Student: A tryptophan, the bulkiest of side chains, sits among the helices of this site on a NIPSNAP family containing protein from Actinomadura. The target sequence is: MTGVLDTVVLPEPTVEMWLRRWRGEYLPGARERGLRFERMWRCYTGPEQVTVYLLWSLQTAYDFYAMRAAAAADPSVTEFWAATDALAHDRERRVLEEVPCPAG

The starting design, a 75-residue minibinder, is: MITSEEEFKEVVKEVSKNLPFDPKDKASIEKGLEALEYLKSVLSPELFVKLMSEPFEDKAVPGLNDFLKYVARNS

Predicted complex (target, then binder):
């Protein structure tokens, strides 16, 4: 399993608006491209600053590579991330390889 | 097919020599995508996963790391 972790550092007043846009404008297309949304967290990381963490999964890194081509063909993806960059102090997306953990 | 760590580092280093990545230049982005297709075609599945999920040492492949981050963050 391949994980994808988004980290978005936002001014606190923009967080609810950003989450609304993410849910309405980005999430449906991301699901169509094969990104499975797993979980979201948020926490204060400075004065009036909230970091949002979004975890997605895919079967393999090959699936992430294939999804990239579909995302590049959709101008709404570029628009969404550009709008995010206009609000966010910083953001990052990491592709993660699962490390097997022994069950108890 | 490339399965050894030594060959992996060498082919990635060789490919990255020809990657003048500039996010404002569509031609450089297309060359980066062609390089990824080539690496996908020659690397074993395990090594391709490493390429996509592990950071490389900055001294060996500076342009490739920046390109891979660009690809991930804009998808």
């Amino acid at each position: 399993m391949t994980g994808v972790l988004d980290t978005v550092v936002l001014p606190e007043p923009t967080v609810e608006m950003w989450l609304r846009r993410w849910r309405g404008e980005y999430l449906p297309g991301a699901r169509e491209r094969g990104l499975r949304f797993e979980r979201m967290w948020r926490c204060y990381t400075g004065p009036e600053q909230v970091t949002v963490y979004l975890l997605w999964s895919l079967q393999t890194a090959y699936d992430f590579y294939a999804m990239r081509a579909a995302a590049a063909a959709d101008p709404s993806v570029t628009e969404f991330w550009a709008a995010t960059d206009a609000l966010a102090h910083d953001r990052e997306r990491r592709v993660l390889e699962e490390v097997p953990c022994p069950a108890g | 097919m490339i399965t050894s760590e030594e060959e992996f580092k060498e082919v990635v280093k060789e490919v990255s020599k020809n990657l003048p990545f500039d996010p404002k230049d569509k031609a450089s982005i297309e060359k980066g995508l062609e390089a990824l297709e080539y690496l996908k075609s020659v690397l074993s599945p395990e090594l391709f996963v490493k390429l996509m999920s592990e950071p490389f040492e900055d001294k060996a492949v500076p342009g490739l790391n920046d390109f891979l981050k660009y690809v991930a963050r804009n998808s």

Tutor: Every structure and binding outcome here is a computational prediction, not a measurement.

Student: Does the binder's L43V variant hold the target more tightly?

Tutor: Seemingly not; its predicted grip loosens. The change shortens a loop side chain, but neither design settles into a reliable position on the target, so contacts cannot explain the loss. The starting design remains the parent.

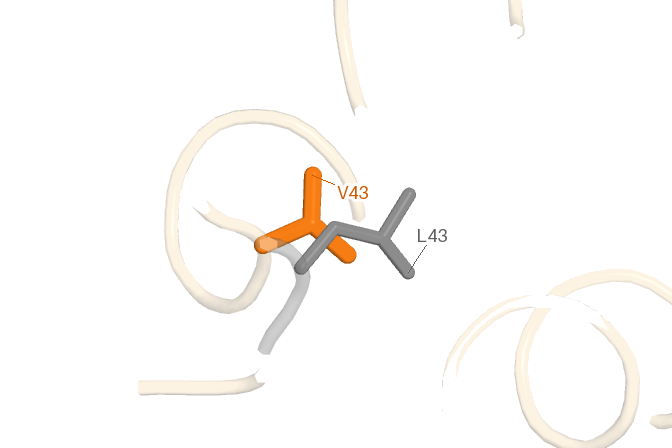
Binder change L43V, with no target residue near enough to draw; close-ups show old side chains in gray, new ones in orange and target residues in blue. Dashes in these pictures mark polar contacts in a single prediction; the description keeps to bonds found in a majority of the models.

Student: What happens to binding with E37K?

Tutor: Predicted binding increases greatly, and this variant becomes the parent. The binder now docks in a credible position, although its K37, in helix 2, makes no lasting contact with the target. Reversing the charge may help indirectly, through overall electrostatics or the binder's own fold.

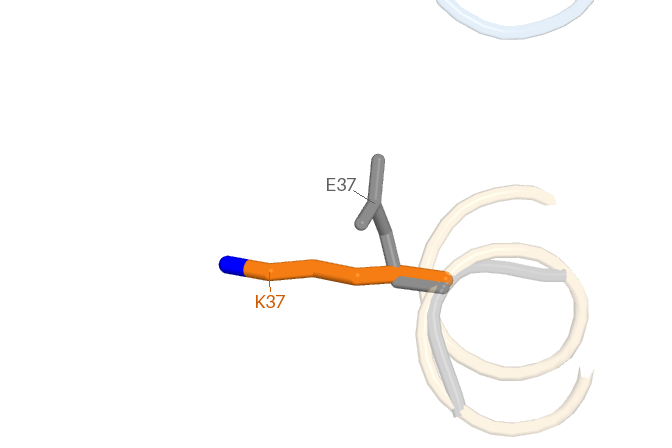
E37K, with the old binder laid onto the new pose and no target residue near enough to draw.

Student: If K40V, M52F, A72V and R73D were made together, would you expect a stronger or weaker binder?

Tutor: Much weaker, by prediction, so the parent stays. In the parent, binder K40 rests on target A66, binder M52 on target Y65 and R68, and binder A72 on that same R68. Binder R73 forms a salt bridge with target D85 and hydrogen bonds with target R91. The variant no longer docks reliably, and no single change can be blamed.

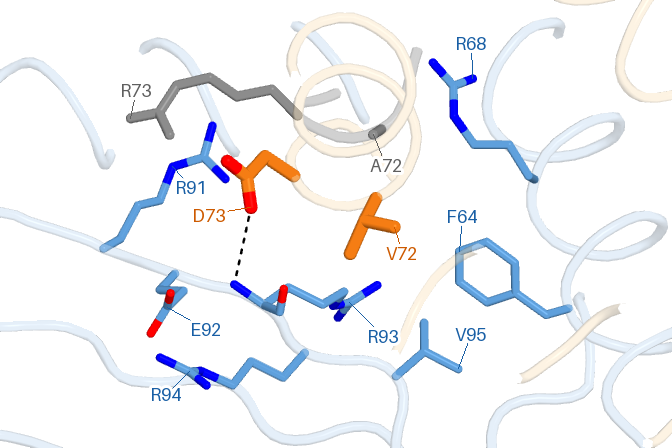
Binder changes R73D and A72V near target F64, R68 and R91 through V95.

Student: Which better describes the variant with G32A, K40A, V49L and V71I: stronger than the parent, or weaker?

Tutor: A far weaker binder in the model, and it is dropped. Its placement becomes uncertain. The parent's V49, in helix 3, nestles against target A61, Y62 and Y65, and its V71, in helix 4, against target R68 and A72. Larger side chains might crowd these spots, but shortening binder K40 or replacing the noncontacting G32 could also matter.

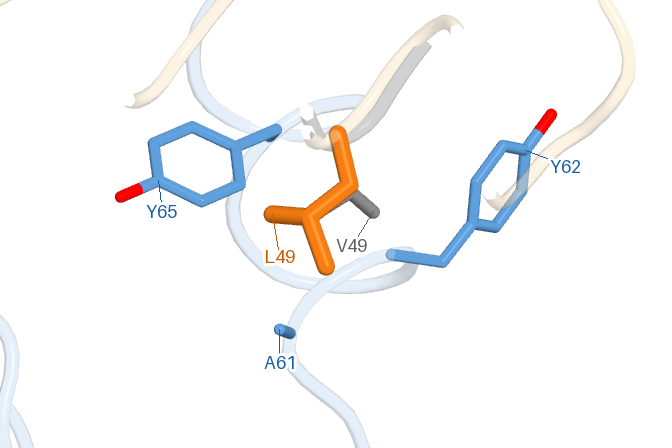
V49L, laid onto the parent's pose, beside target A61, Y62 and Y65.

Student: After P45D, V61F, V71I and S75N, does binding go down?

Tutor: Yes, predicted binding goes down, and the parent stays. Binder D45 loses the proline's contact with target Y62. The terminal N75 keeps a backbone hydrogen bond to target Y26, loses the one to R93 and engages F64. The whole binder shifts: its L33 and L36 leave target A69, A72 and A73 for Y62, Y65 and R68, and its I71 trades target A72 for Y65. Leaving those alanines may be part of the cost.

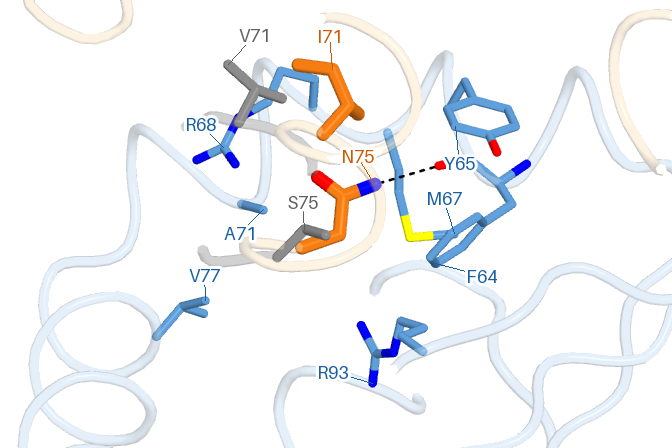
S75N and V71I among target F64, Y65, M67, R68 and R93.

Student: Is the variant with K40F, A72R, R73E and S75H stronger or weaker than the parent?

Tutor: Much weaker, as modelled, so it is not kept. Binder F40, R72 and H75 each touch more of the target, but the pose moves, pulling binder L33 off target A72 and A73, and binder V49 off target Y65. R73E also removes the salt bridge to target D85, which an acidic side chain cannot form. The new contacts apparently fail to repay these losses.

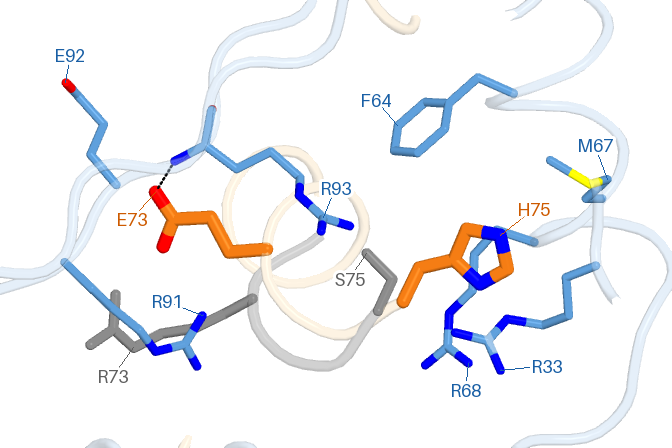
S75H and R73E near target F64, M67, R68, R91 and R93.

Student: Does L33F tighten the binder's hold?

Tutor: Seemingly not; the predicted hold loosens sharply, and the parent stays. Binder L33, in helix 2, lies against target A72 and A73, whereas the variant finds no dependable placement. Alanines let a helix approach closely, and an aromatic ring is probably too bulky for that gap.

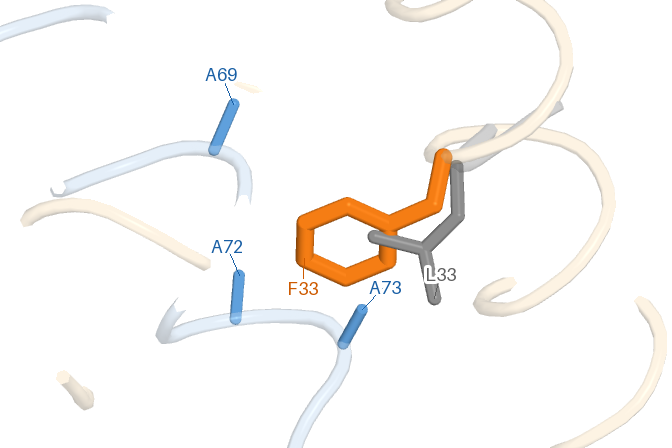
L33F, laid onto the parent's pose, beside target A69, A72 and A73.

Student: What do L33V and Y70W do to binding?

Tutor: Computed binding increases, and both changes pass into the new parent. Binder V33 still reaches target A72 and A73 with less bulk. In helix 4, binder W70 rests on target T78, which the tyrosine only grazes. Either change could be responsible, as this variant does not separate them.

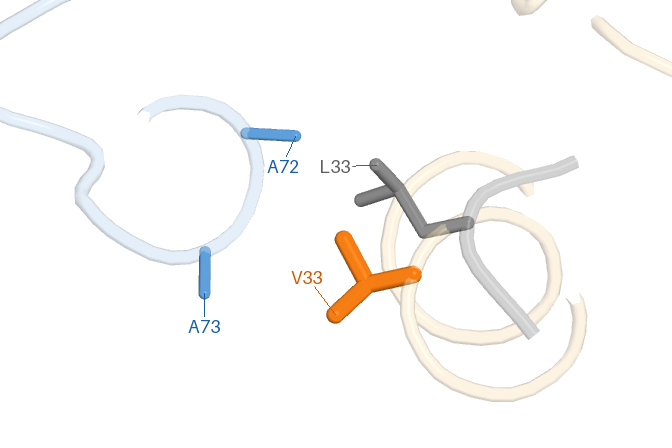
L33V beside target A72 and A73.

Student: Would you call an A60R variant stronger or weaker?

Tutor: Neither; it is predicted to be comparable, and the parent stays. Neither alanine nor arginine at this loop position keeps in touch with the target, which may be why the added charge matters so little.

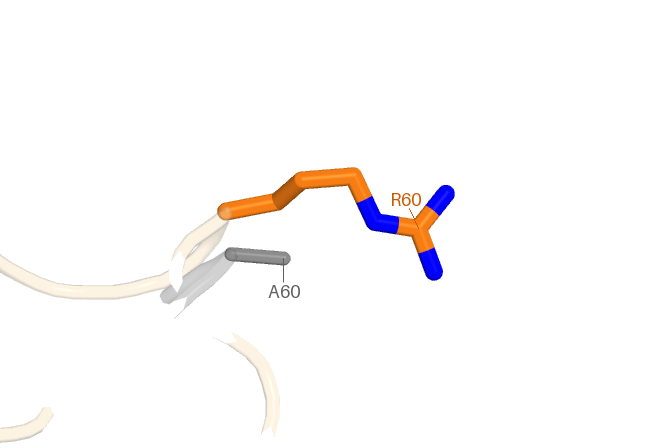
A60R, with no target residue near enough to draw.

Student: Which describes K9L with W70Y, a stronger binder or a weaker one?

Tutor: Neither; it binds equivalently in the model, so the parent keeps K9 and W70. Position 9, in helix 1, has no persistent target contact, and the restored Y70 just brushes target T78. This suggests that L33V supplies most of the earlier gain, although the accompanying K9L makes the comparison imperfect.

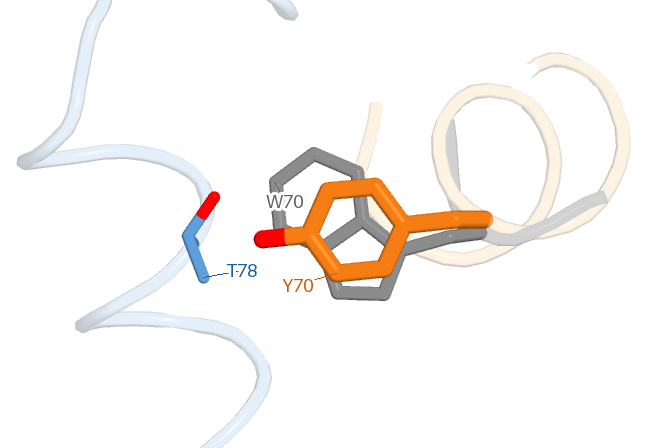
W70Y beside target T78.

Student: Does binding fall after M52V and N74Y?

Tutor: Yes, predicted binding falls steeply, and neither change is kept. Binder M52, in helix 3, spans target Y65 and R68, but the shorter valine reaches only Y65. Binder A72 and S75 also let go of target R68. Binder Y74 sits more fully on target T78 and W81 than the asparagine does, yet that seems not to offset the lost packing around R68.

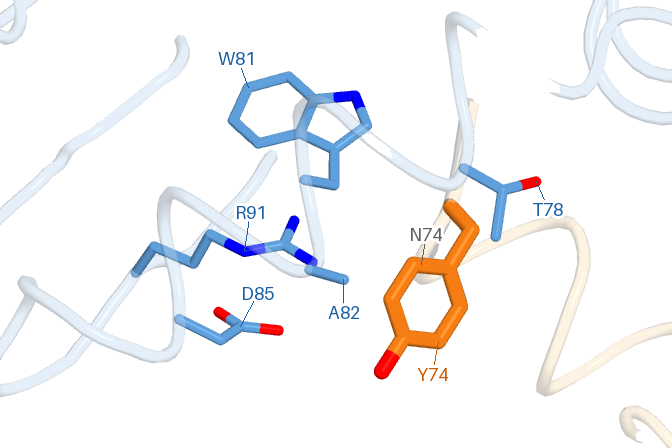
N74Y among target T78, W81, A82, D85 and R91.

Student: Is the variant with K9E, G32H, P45K and F56L stronger or weaker?

Tutor: Stronger, by prediction, and it becomes the parent. Among the changed positions only 45, in helix 3, touches the target, with lysine lying on target Y62 as proline does. Binder M52 also gains a contact with target A69. A subtly closer fit is plausible, but no one change can take the credit.

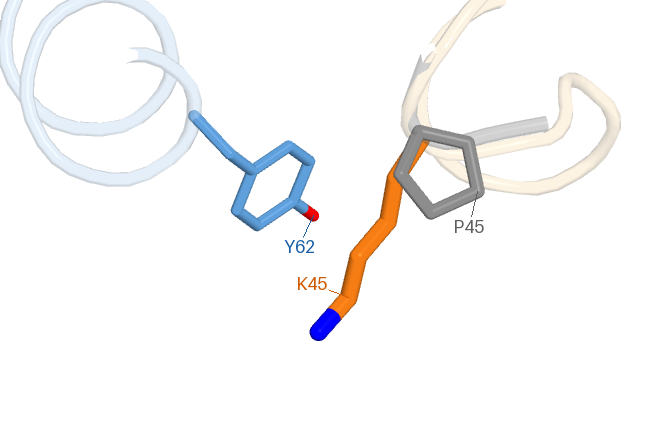
P45K beside target Y62.

Student: Does K45R grip the target more tightly?

Tutor: Seemingly not; the modelled grip stays similar, and the parent keeps K45. Both side chains lie against target Y62, and both offer a long stem with a positive tip, so they appear interchangeable here.

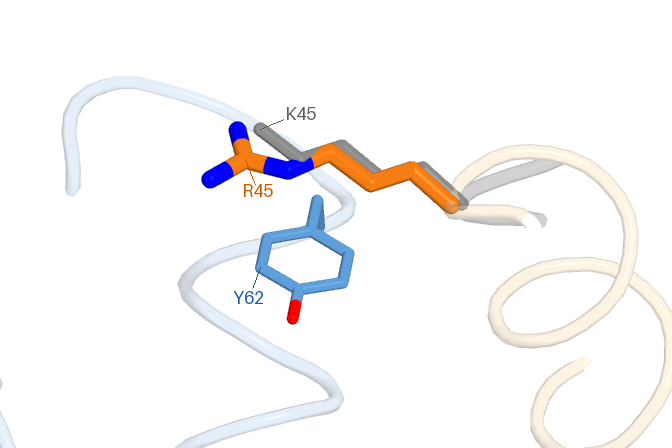
K45R beside target Y62.

Student: What happens with L36R?

Tutor: Expected binding decreases greatly, so the parent stays. Binder L36, in helix 2, covers target A69, while arginine hardly meets it. Binder K40 also loses target A66, binder A72 loses target R68, and binder S75 loses its hydrogen bond to target R93. A long, charged side chain probably suits this small nonpolar patch poorly and unsettles the wider interface.

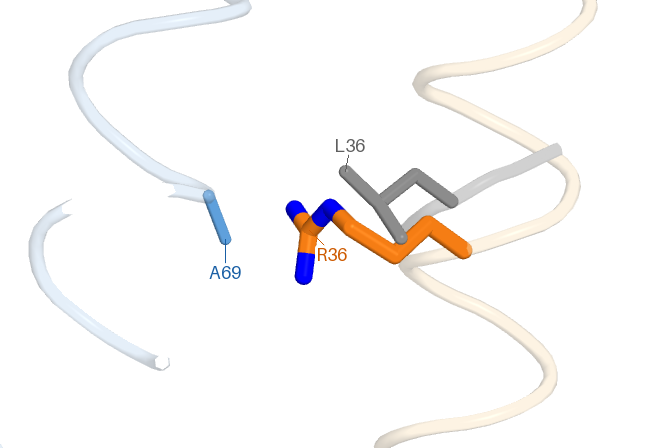
L36R beside target A69.

Student: If M52Y were made, would the binder be stronger or weaker?

Tutor: Far weaker, as computed, and M52 is retained. The tyrosine still touches target Y65 and R68 but misses A69. Although binder F67 gains target A72, binder S53, W70 and A72 lose target Y65, T78 and R68, respectively. Variants carrying phenylalanine or valine here also fare badly, albeit alongside other changes, so methionine's combination of reach and flexibility may be what fits.

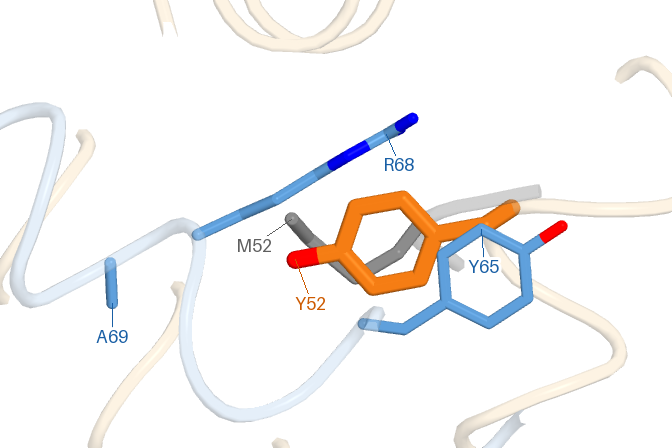
M52Y among target Y65, R68 and A69.

Student: Which better describes K40P, stronger than the parent or weaker?

Tutor: A much weaker binder, by prediction, and it is dropped. In this parent, K40 hydrogen bonds to target Y62 and leans on A66, whereas proline only skims Y62. Binder M52 loses target A69 and binder W70 loses target T78, though binder K37 and V49 gain contacts. Proline lacks a backbone amide hydrogen, so it may also distort helix 2.

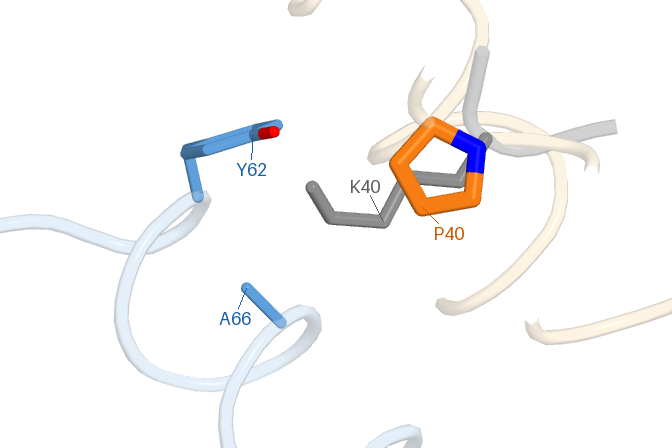
K40P beside target Y62 and A66.

Student: Which design comes out best overall?

Tutor: The one carrying K9E, G32H, L33V, E37K, P45K, F56L and Y70W, which has a confidently modelled interface and is predicted to bind far better than the start. Its sequence is: MITSEEEFEEVVKEVSKNLPFDPKDKASIEKHVEALKYLKSVLSKELFVKLMSEPLEDKAVPGLNDFLKWVARNS

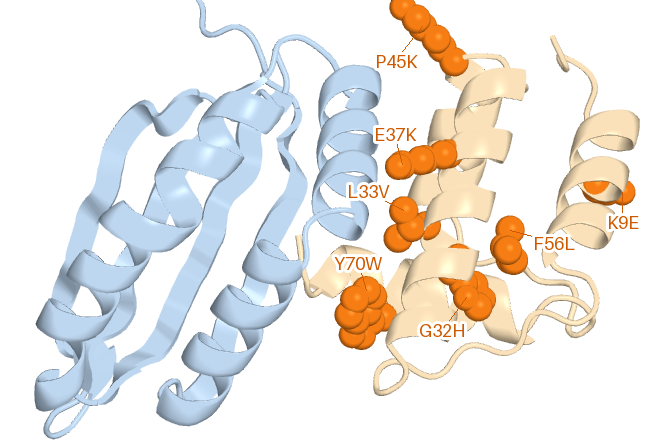
The final complex, with the target pale blue, the binder pale orange and side chains that differ from the start as orange spheres.

Student: What does this target want from a binder?

Tutor: The predictions favor compact nonpolar side chains against the target's alanines, with binder V33 on target A72 and A73, and binder L36 on target A69. They favor a flexible methionine at binder position 52, reaching across target Y65, R68 and A69. Around target Y62 and Y65, the binder supplies K40, F48, V49, S53 and either lysine or arginine at 45.

Near the binder's end, V71 and A72 lie against target R68, R73 pairs with target D85, and the backbone hydrogen bonds to target Y26, R91 and R93, although these positions change only in groups. Lysine is strongly favored over glutamate at binder position 37 despite making no direct contact, while position 60 seems tolerant and position 70 appears to accept tyrosine or tryptophan. The predictions argue against an aromatic ring at binder position 33 or 52, arginine at 36 and proline at 40, and against gaining new contacts at the expense of those on the target's alanines and R68.